User: Which surface of the target does this minibinder cover? The target is a GRAM domain-containing protein from Nitrososphaerota, possibly just one domain of it.

Target sequence: MSEPHEGNYIEKRITLKSNRVFLLKFIEFHNGCFVSLSEDLCKIGGVHVSVASNNRTQSARVIPNIRDPVFTKTLSEKISLMINGIVITNFNNKNPMSLPEMQEIMNEVLKLLEVKTSD

Starting binder: NNLFKALFDSDDDDDKAVKRFYKELVDAAKKQGIDDDEFEKELLKALKKVKKESGDDDDLAEELQVALLDVFFEFLVFQ

Computed backbone of the complex, before any changes:
């Protein structure tokens, strides 16, 4: 059974309770993924690279997210721990994220990744 | 408490930002039904670990805030 040469690709529109809208784009690779969350328009914002193995993660900031650098890094590292691999994360927001909004985004990403890992 | 004061016994803007974020997370957790000592104990433990392991990292305040947010998600997202 041959493996696809392209990664699995998923798009999802996430509408937060605050009525902010994020477009999630996800490309799966054998050893990692690219995850993009961009508000309204698909744009490059903050970019992090994270690598995890054995429940440890390390990351590098490639492009700082001016509005929410802490959330961007946290999100990237959590994803890498869930997939135990290499993650490139783009997070573009128009306004600062509130803690409830961060929770909603994290919940949606974790739900997506649980489906993918359970296959 | 004494551990909190030991971790934040400085006047610089970075410590103030971390302290402010810590309090914001505690307040947000209380609003969602988490108001016991276990959550704050884990927050302080994470801060202590990052300070011990980071050495001379020039983004220490960001790393501390990331560690705090990580604990917050573990209590409020991974339930």
């Amino acid at each position: 059974m041959s493996e696809p040469h392209e990664g699995n690709y998923i798009e999802k529109r996430i509408t937060l309770k605050s009525n902010r809208v994020f477009l999630l784009k996800f490309i799966e690779f054998h050893n990692g993924c690219f995850v993009s969350l961009s508000e309204d328009l698909c744009k490059i914002g903050g970019v992090h690279v994270s690598v995890a193995s054995n429940n440890r993660t390390q990351s590098a900031r490639v492009i700082p997210n001016i509005r929410d650098p802490v959330f961007t890094k946290t999100l990237s590292e959590k994803i890498s721990l869930m997939i135990n691999g290499i993650v490139i994360t783009n997070f573009n927001n128009k306004n600062p994220m509130s803690l409830p909004e961060m929770q909603e985004i994290m919940n949606e990403v974790l739900k997506l990744l649980e489906v993918k890992t359970s296959d | 408490n004494n551990l909190f004061k030991a971790l934040f016994d400085s006047d610089d803007d970075d410590d103030k930002a971390v302290k402010r974020f810590y309090k914001e997370l505690v307040d947000a957790a209380k609003k969602q039904g988490i108001d016991d000592d276990e959550f704050e104990k884990e927050l302080l433990k994470a801060l202590k670990k990052v300070k011990k392991e980071s050495g001379d990292d020039d983004d220490l305040a960001e790393e501390l805030q990331v560690a705090l947010l990580d604990v917050f998600f573990e209590f409020l997202v991974f339930q």

Model: It covers a mostly helical face. Target V70, F71, T74, L99, M102, M106 and L110 form a largely nonpolar patch, accompanied by charged R61, K73 and K78 and polar Q103. The binder's fourth helix lies along this patch, while its second helix meets target L99 and Q103. All structures and binding effects here are computed, not measured, and may be mistaken.

User: For the first round, evaluate the predicted effect of L25V+Q65M+L76V on the binder's affinity.

Model: Predicted affinity decreases sharply. In the starting design, binder L25 rests against target L99, binder Q65 against target V70, and binder L76 against target Q103. With both leucines shortened and the glutamine made nonpolar, the binder has no reliable placement. This round alone cannot say which substitution is responsible.

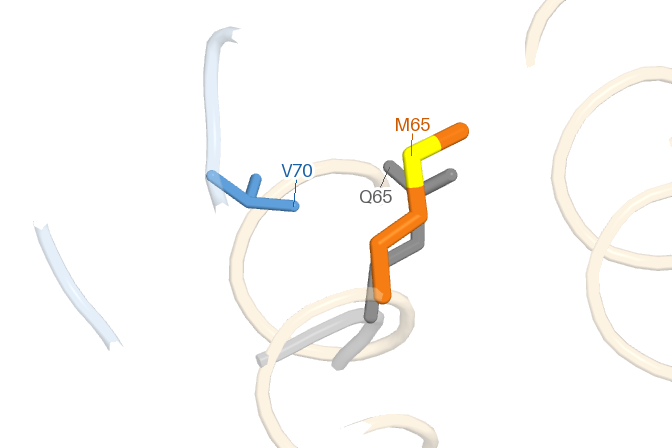
Binder Q65M beside target V70, with the old side chain gray, the new one orange and target residues blue. Each close-up shows one of several predicted models, with close polar atoms joined by dashes; only those that persist from model to model count as bonds in the text.

User: I'm curious whether Q65M alone is expected to hold the target more firmly than the starting design does.

Model: No, far less firmly in the prediction. Methionine might seem a natural partner for target V70, yet the pose becomes uncertain. Perhaps this fourth-helix position needs a polar tip that is comfortable in water. Q65M could be enough to explain the previous round.

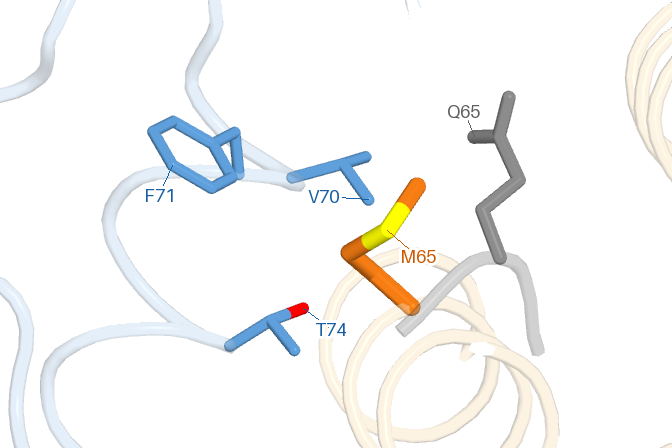
Binder Q65M laid onto the earlier pose, with target V70, F71 and T74.

User: Is it correct that L69A is predicted to outperform the best design so far?

Model: No, it is predicted to underperform badly. Binder L69 sits mid-interface on the fourth helix, among target V70, F71, T74 and M102. Alanine probably leaves a hollow in that nonpolar cluster, and no dependable binding arrangement emerges.

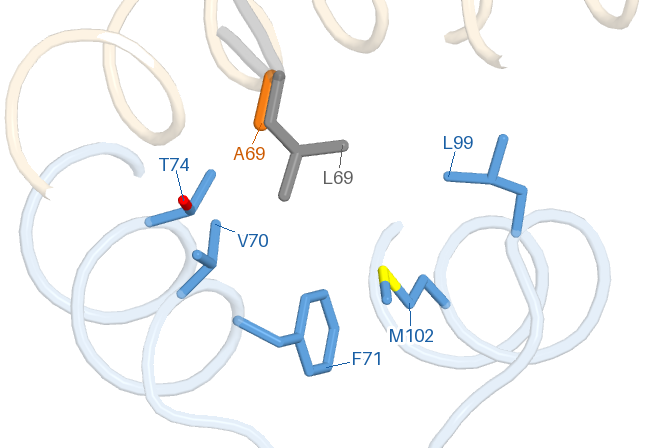
Binder L69A with target V70, F71, T74, L99 and M102.

User: What consequence does L69R have for modelled binding?

Model: Modelled binding becomes much weaker. Arginine has the length that alanine lacks, but it brings a charge to where leucine meets target F71 and M102. Burying that charge is probably costly, and again the binder's position is unresolved.

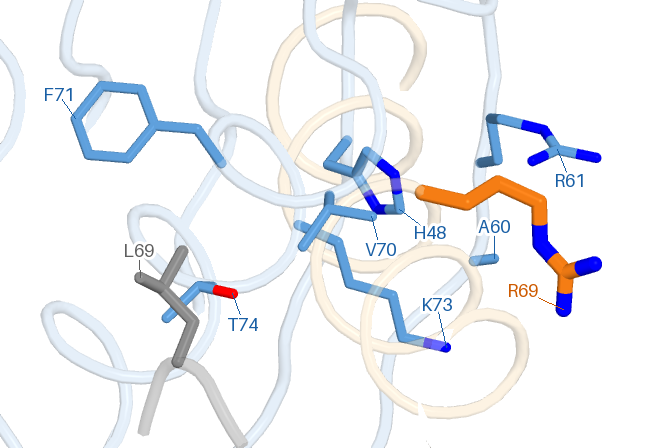
Binder L69R laid onto the earlier pose, with target residues including V70, F71 and T74.

User: So if I introduce Q65E, does predicted binding go down?

Model: No, it is predicted to hold about steady. Glutamate lies against target V70 as glutamine does. Elsewhere, binder F78 gains contact with target M82, while binder D59 loses its salt bridge to target R61. Since glutamate is tolerated and methionine is not, a polar end seems to matter at binder position 65. The starting design remains the reference.

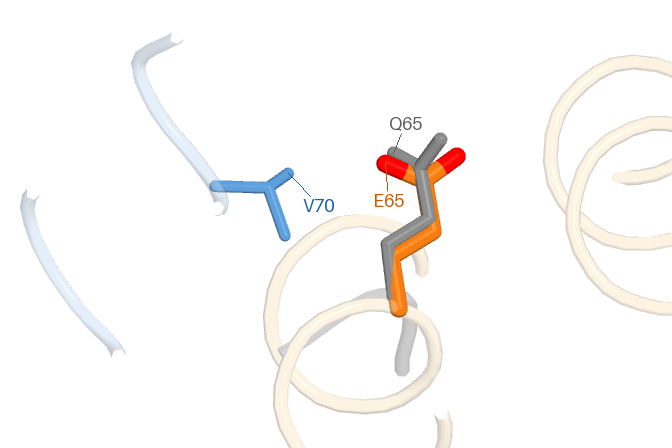
Binder Q65E beside target V70.

User: Is computed binding gained or reduced with E24I+L25M+Q65L?

Model: Computed binding is greatly reduced. Binder E24 and L25, on the second helix, both lean on target L99, and binder Q65 meets target V70. The variant has no trustworthy pose, so its contacts are unknown. Another nonpolar residue at binder position 65 fits the earlier pattern, but the other substitutions may contribute.

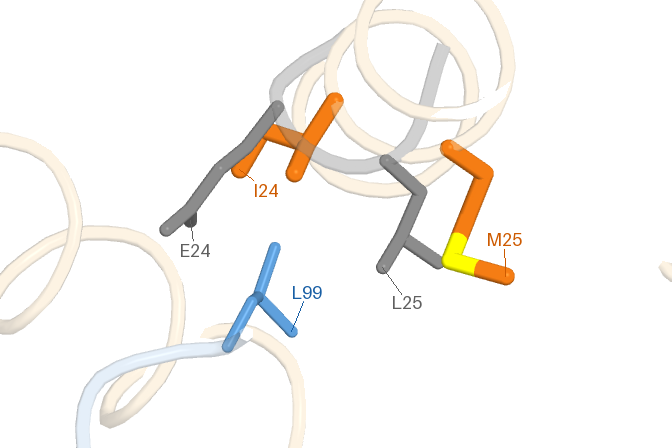
Binder E24I and L25M laid onto the earlier pose, beside target L99.

User: Evaluate the predicted effect of E24R on affinity.

Model: Predicted affinity falls steeply. Binder E24 touches target L99, and with arginine the complex has no well-defined arrangement. Reversing the charge might disturb the binder's own helices or its approach to the target, but the contact with a leucine doesn't explain the result.

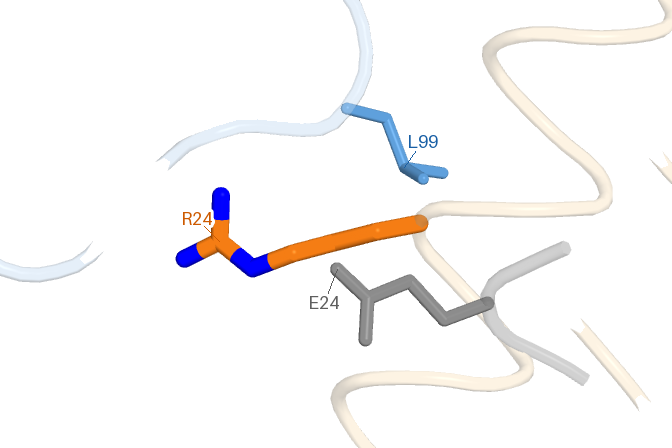
Binder E24R beside target L99.

User: Would L76V on its own be expected to hold the target more firmly?

Model: Yes, more firmly in the prediction, making it the best design so far. Valine keeps leucine's contact with target Q103, near the end of the binder's fourth helix. Binder F78 picks up target M82, and the salt bridge from binder D59 to target R61 disappears. Those same shifts accompany Q65E without benefit, so they don't explain the gain. The smaller side chain may simply sit more comfortably against target Q103. Later rounds carry L76V.

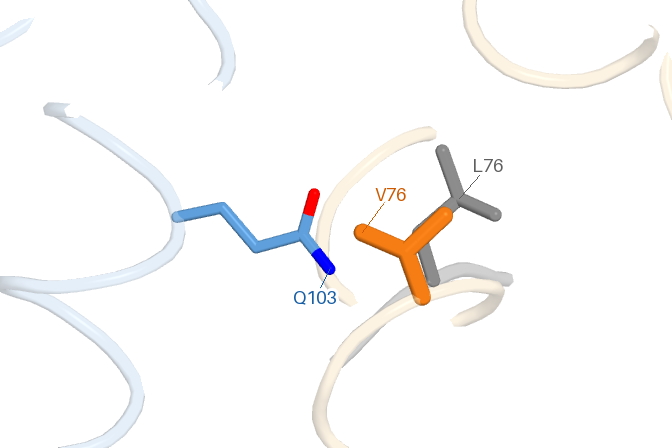
Binder L76V beside target Q103.

User: Is it fair to say that V66L outperforms this new best design in the predictions?

Model: No, it is predicted to do far worse. Binder V66 nestles among target V70, K73 and T74, whereas leucine keeps only the K73 contact. Both side chains are nonpolar, so shape is the likely issue: compact valine fits a spot that the longer leucine apparently cannot.

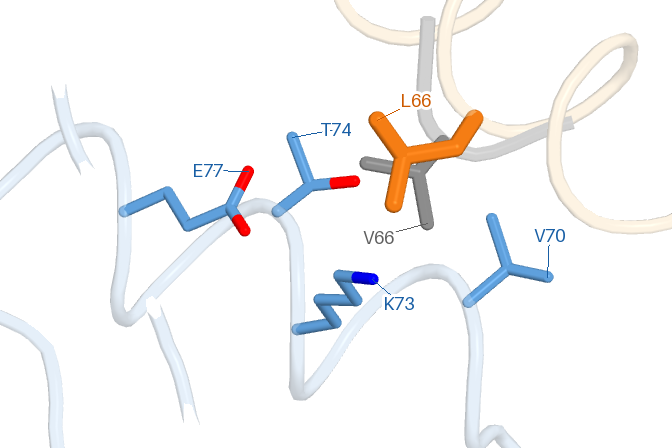
Binder V66L with target V70, K73, T74 and E77.

User: What does L69G do to modelled binding?

Model: Modelled binding becomes far weaker. Glycine removes the side chain that meets target V70, F71, T74 and M102, and it also tends to loosen helices. The binder finds no convincing placement. Together with alanine and arginine, this suggests that the site needs both bulk and nonpolar character.

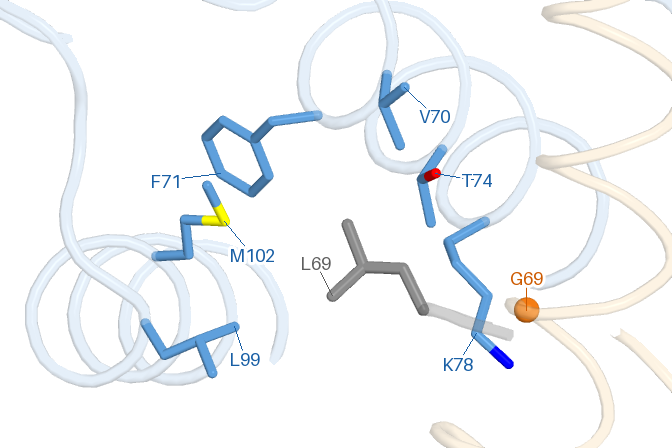
Binder L69G laid onto the earlier pose, with target residues including V70, F71, T74 and M102.

User: If I introduce E63Y, does predicted binding drop?

Model: No, the prediction stays about level. Binder E63, on the fourth helix, only grazes target K73, while tyrosine lies properly against it. The added contact may just offset the loss of a negative charge near the lysine. The substitution is not kept.

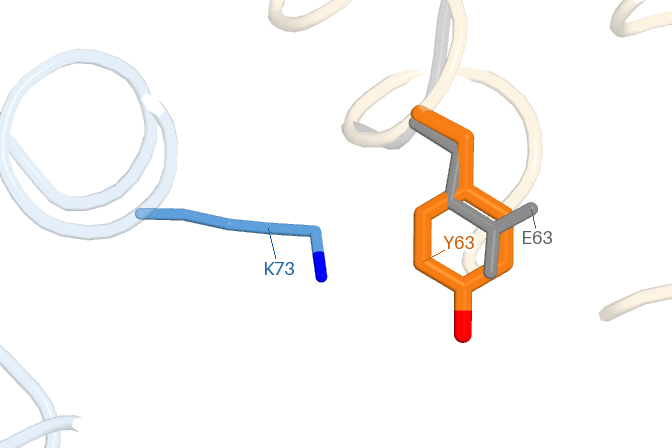
Binder E63Y beside target K73.

User: Is computed binding gained or reduced with E74D?

Model: Neither; computed binding is essentially unchanged. Binder E74 forms a salt bridge with target K78, and the shorter aspartate does too. The flexible lysine can presumably reach either acid. The best design so far still carries only L76V.

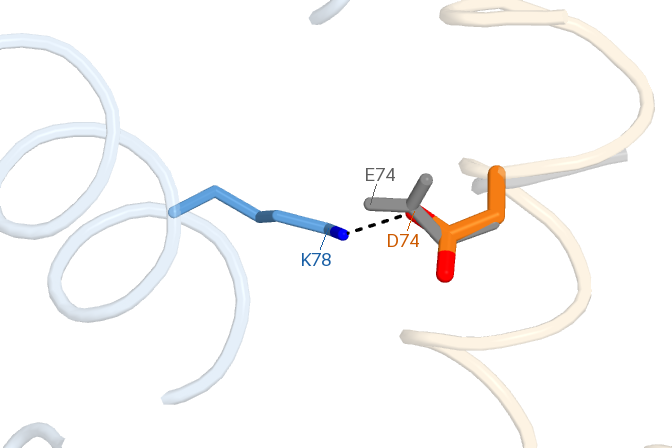
Binder E74D beside target K78.

User: Evaluate how V66N affects predicted affinity.

Model: Predicted affinity decreases greatly. Asparagine is close to valine in size, but it offers a polar amide where valine meets target V70, K73 and T74, and the pose becomes unreliable. Taken with leucine, this suggests that binder position 66 needs to be both compact and nonpolar.

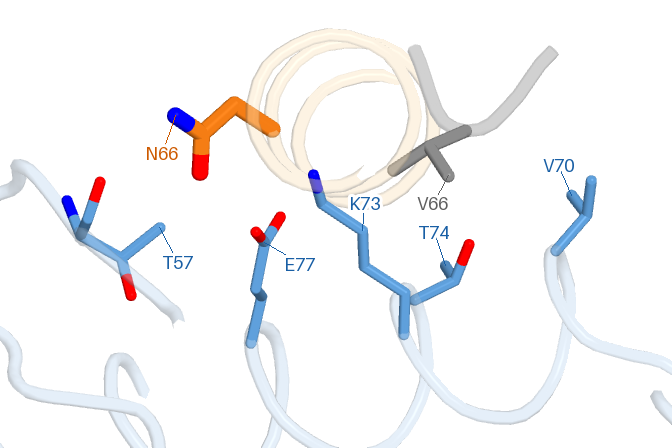
Binder V66N laid onto the earlier pose, with target residues including V70, K73 and T74.

User: I'm curious whether A28V+D70S+E74D is expected to hold the target more firmly than the best design so far.

Model: Yes, it is predicted to bind more firmly, and all three substitutions carry forward. On the second helix, binder A28 scarcely reaches target L99, whereas valine makes real contact. Binder S70 replaces aspartate's salt bridge to target K78 with hydrogen bonds, one involving backbone, while binder D74 keeps its salt bridge to that lysine. Binder F21 also joins in at target L99, and binder V76 gains a backbone hydrogen bond with target Q103.

Fuller cover of target L99 and a better fit around target K78 are both plausible reasons. E74D alone makes little difference, but neither of the others is isolated, so the credit belongs to the combination.

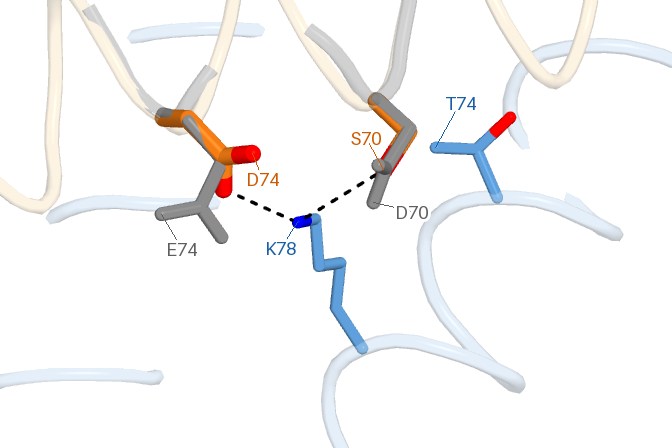
Binder D70S and E74D with target T74 and K78.

User: Is F75L predicted to outperform that design?

Model: No, it is predicted to underperform by a wide margin. Neither phenylalanine nor leucine at this fourth-helix position makes lasting contact with the target. Yet binder V76 loses its backbone hydrogen bond with target Q103, and binder F78 loses contact with target K78. The ring may support the binder's own structure, holding those neighbors in place.

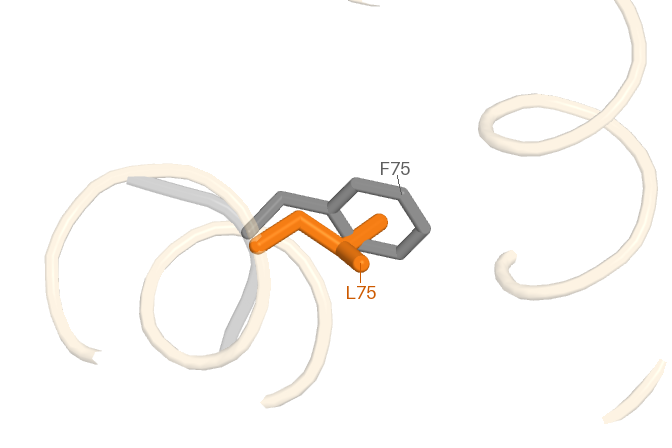
Binder F75L, with no target residue close enough to be drawn.

User: What consequence does K23D have for modelled binding?

Model: Little or none; modelled binding stays about the same. Binder position 23, on the second helix, has no persistent target contact as lysine or aspartate, which probably explains why a charge reversal is tolerated here, unlike at neighboring E24. It is not carried forward.

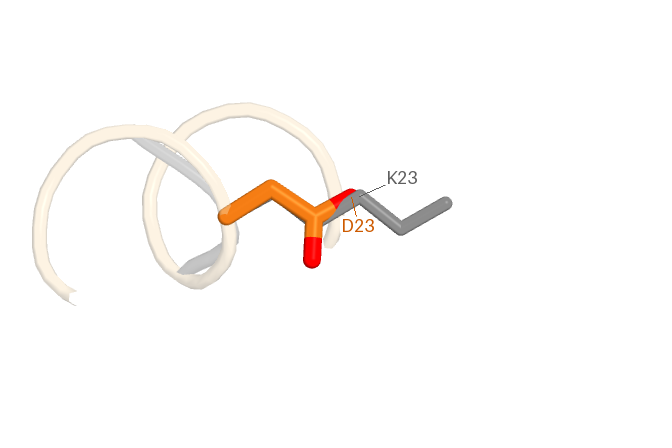
Binder K23D, with no target residue close enough to be drawn.

User: So if I introduce Q32N+Q65M+A67Y, does predicted binding go down?

Model: Yes, predicted binding drops a long way. Binder N32 retains glutamine's hydrogen bond to target Q103, binder M65 still touches target V70, and binder position 67 stays clear of the target as alanine or tyrosine. Only binder F21's contact with target L99 is lost, which hardly explains so large a drop. Q65M is a suspect given its earlier result, though the bulky tyrosine or shorter asparagine could contribute.

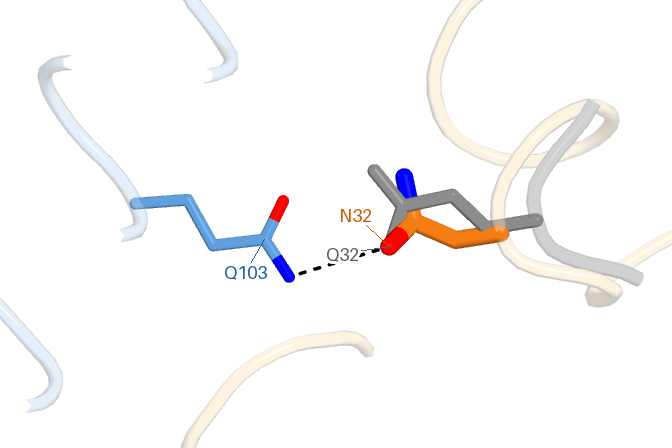
Binder Q32N beside target Q103.

User: Which design comes out best overall, and what does this target want from a binder?

Model: The best is the starting design with A28V+D70S+E74D+L76V. It is predicted to bind far better than the start, with a confidently modelled interface.

Final binder: NNLFKALFDSDDDDDKAVKRFYKELVDVAKKQGIDDDEFEKELLKALKKVKKESGDDDDLAEELQVALLSVFFDFVVFQ

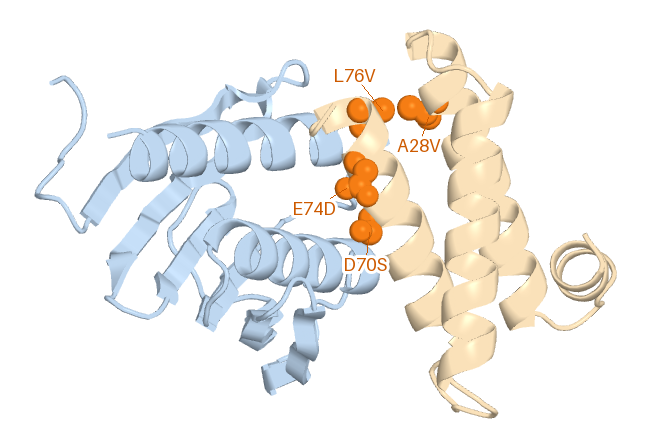
The final complex, with the target pale blue, the binder pale orange and side chains that differ from the start as orange spheres.

The predictions favor a well-fitted nonpolar core on the fourth helix: compact valine at binder position 66 and leucine at 69, against the patch around target V70 and T74. Binder F73, V77 and F78 extend the cover across target M102, M106, L110 and M82, though no round varies them. On the second helix, binder F21, E24, L25 and V28 surround target L99.

Around that core, they favor polar glutamine or glutamate at binder position 65, valine at 76 against target Q103, and an acid at 74 for target K78, with serine at 70 as part of the best combination. Binder Q32 hydrogen-bonds to target Q103, and binder E62 pairs with target R61. Binder positions 23 and 63 appear more forgiving.

In the binder, the predictions argue against shrinking or charging L69, lengthening V66 or making it polar, placing methionine at 65 or arginine at 24, and trading F75 for leucine, even though that ring makes no lasting contact with the target.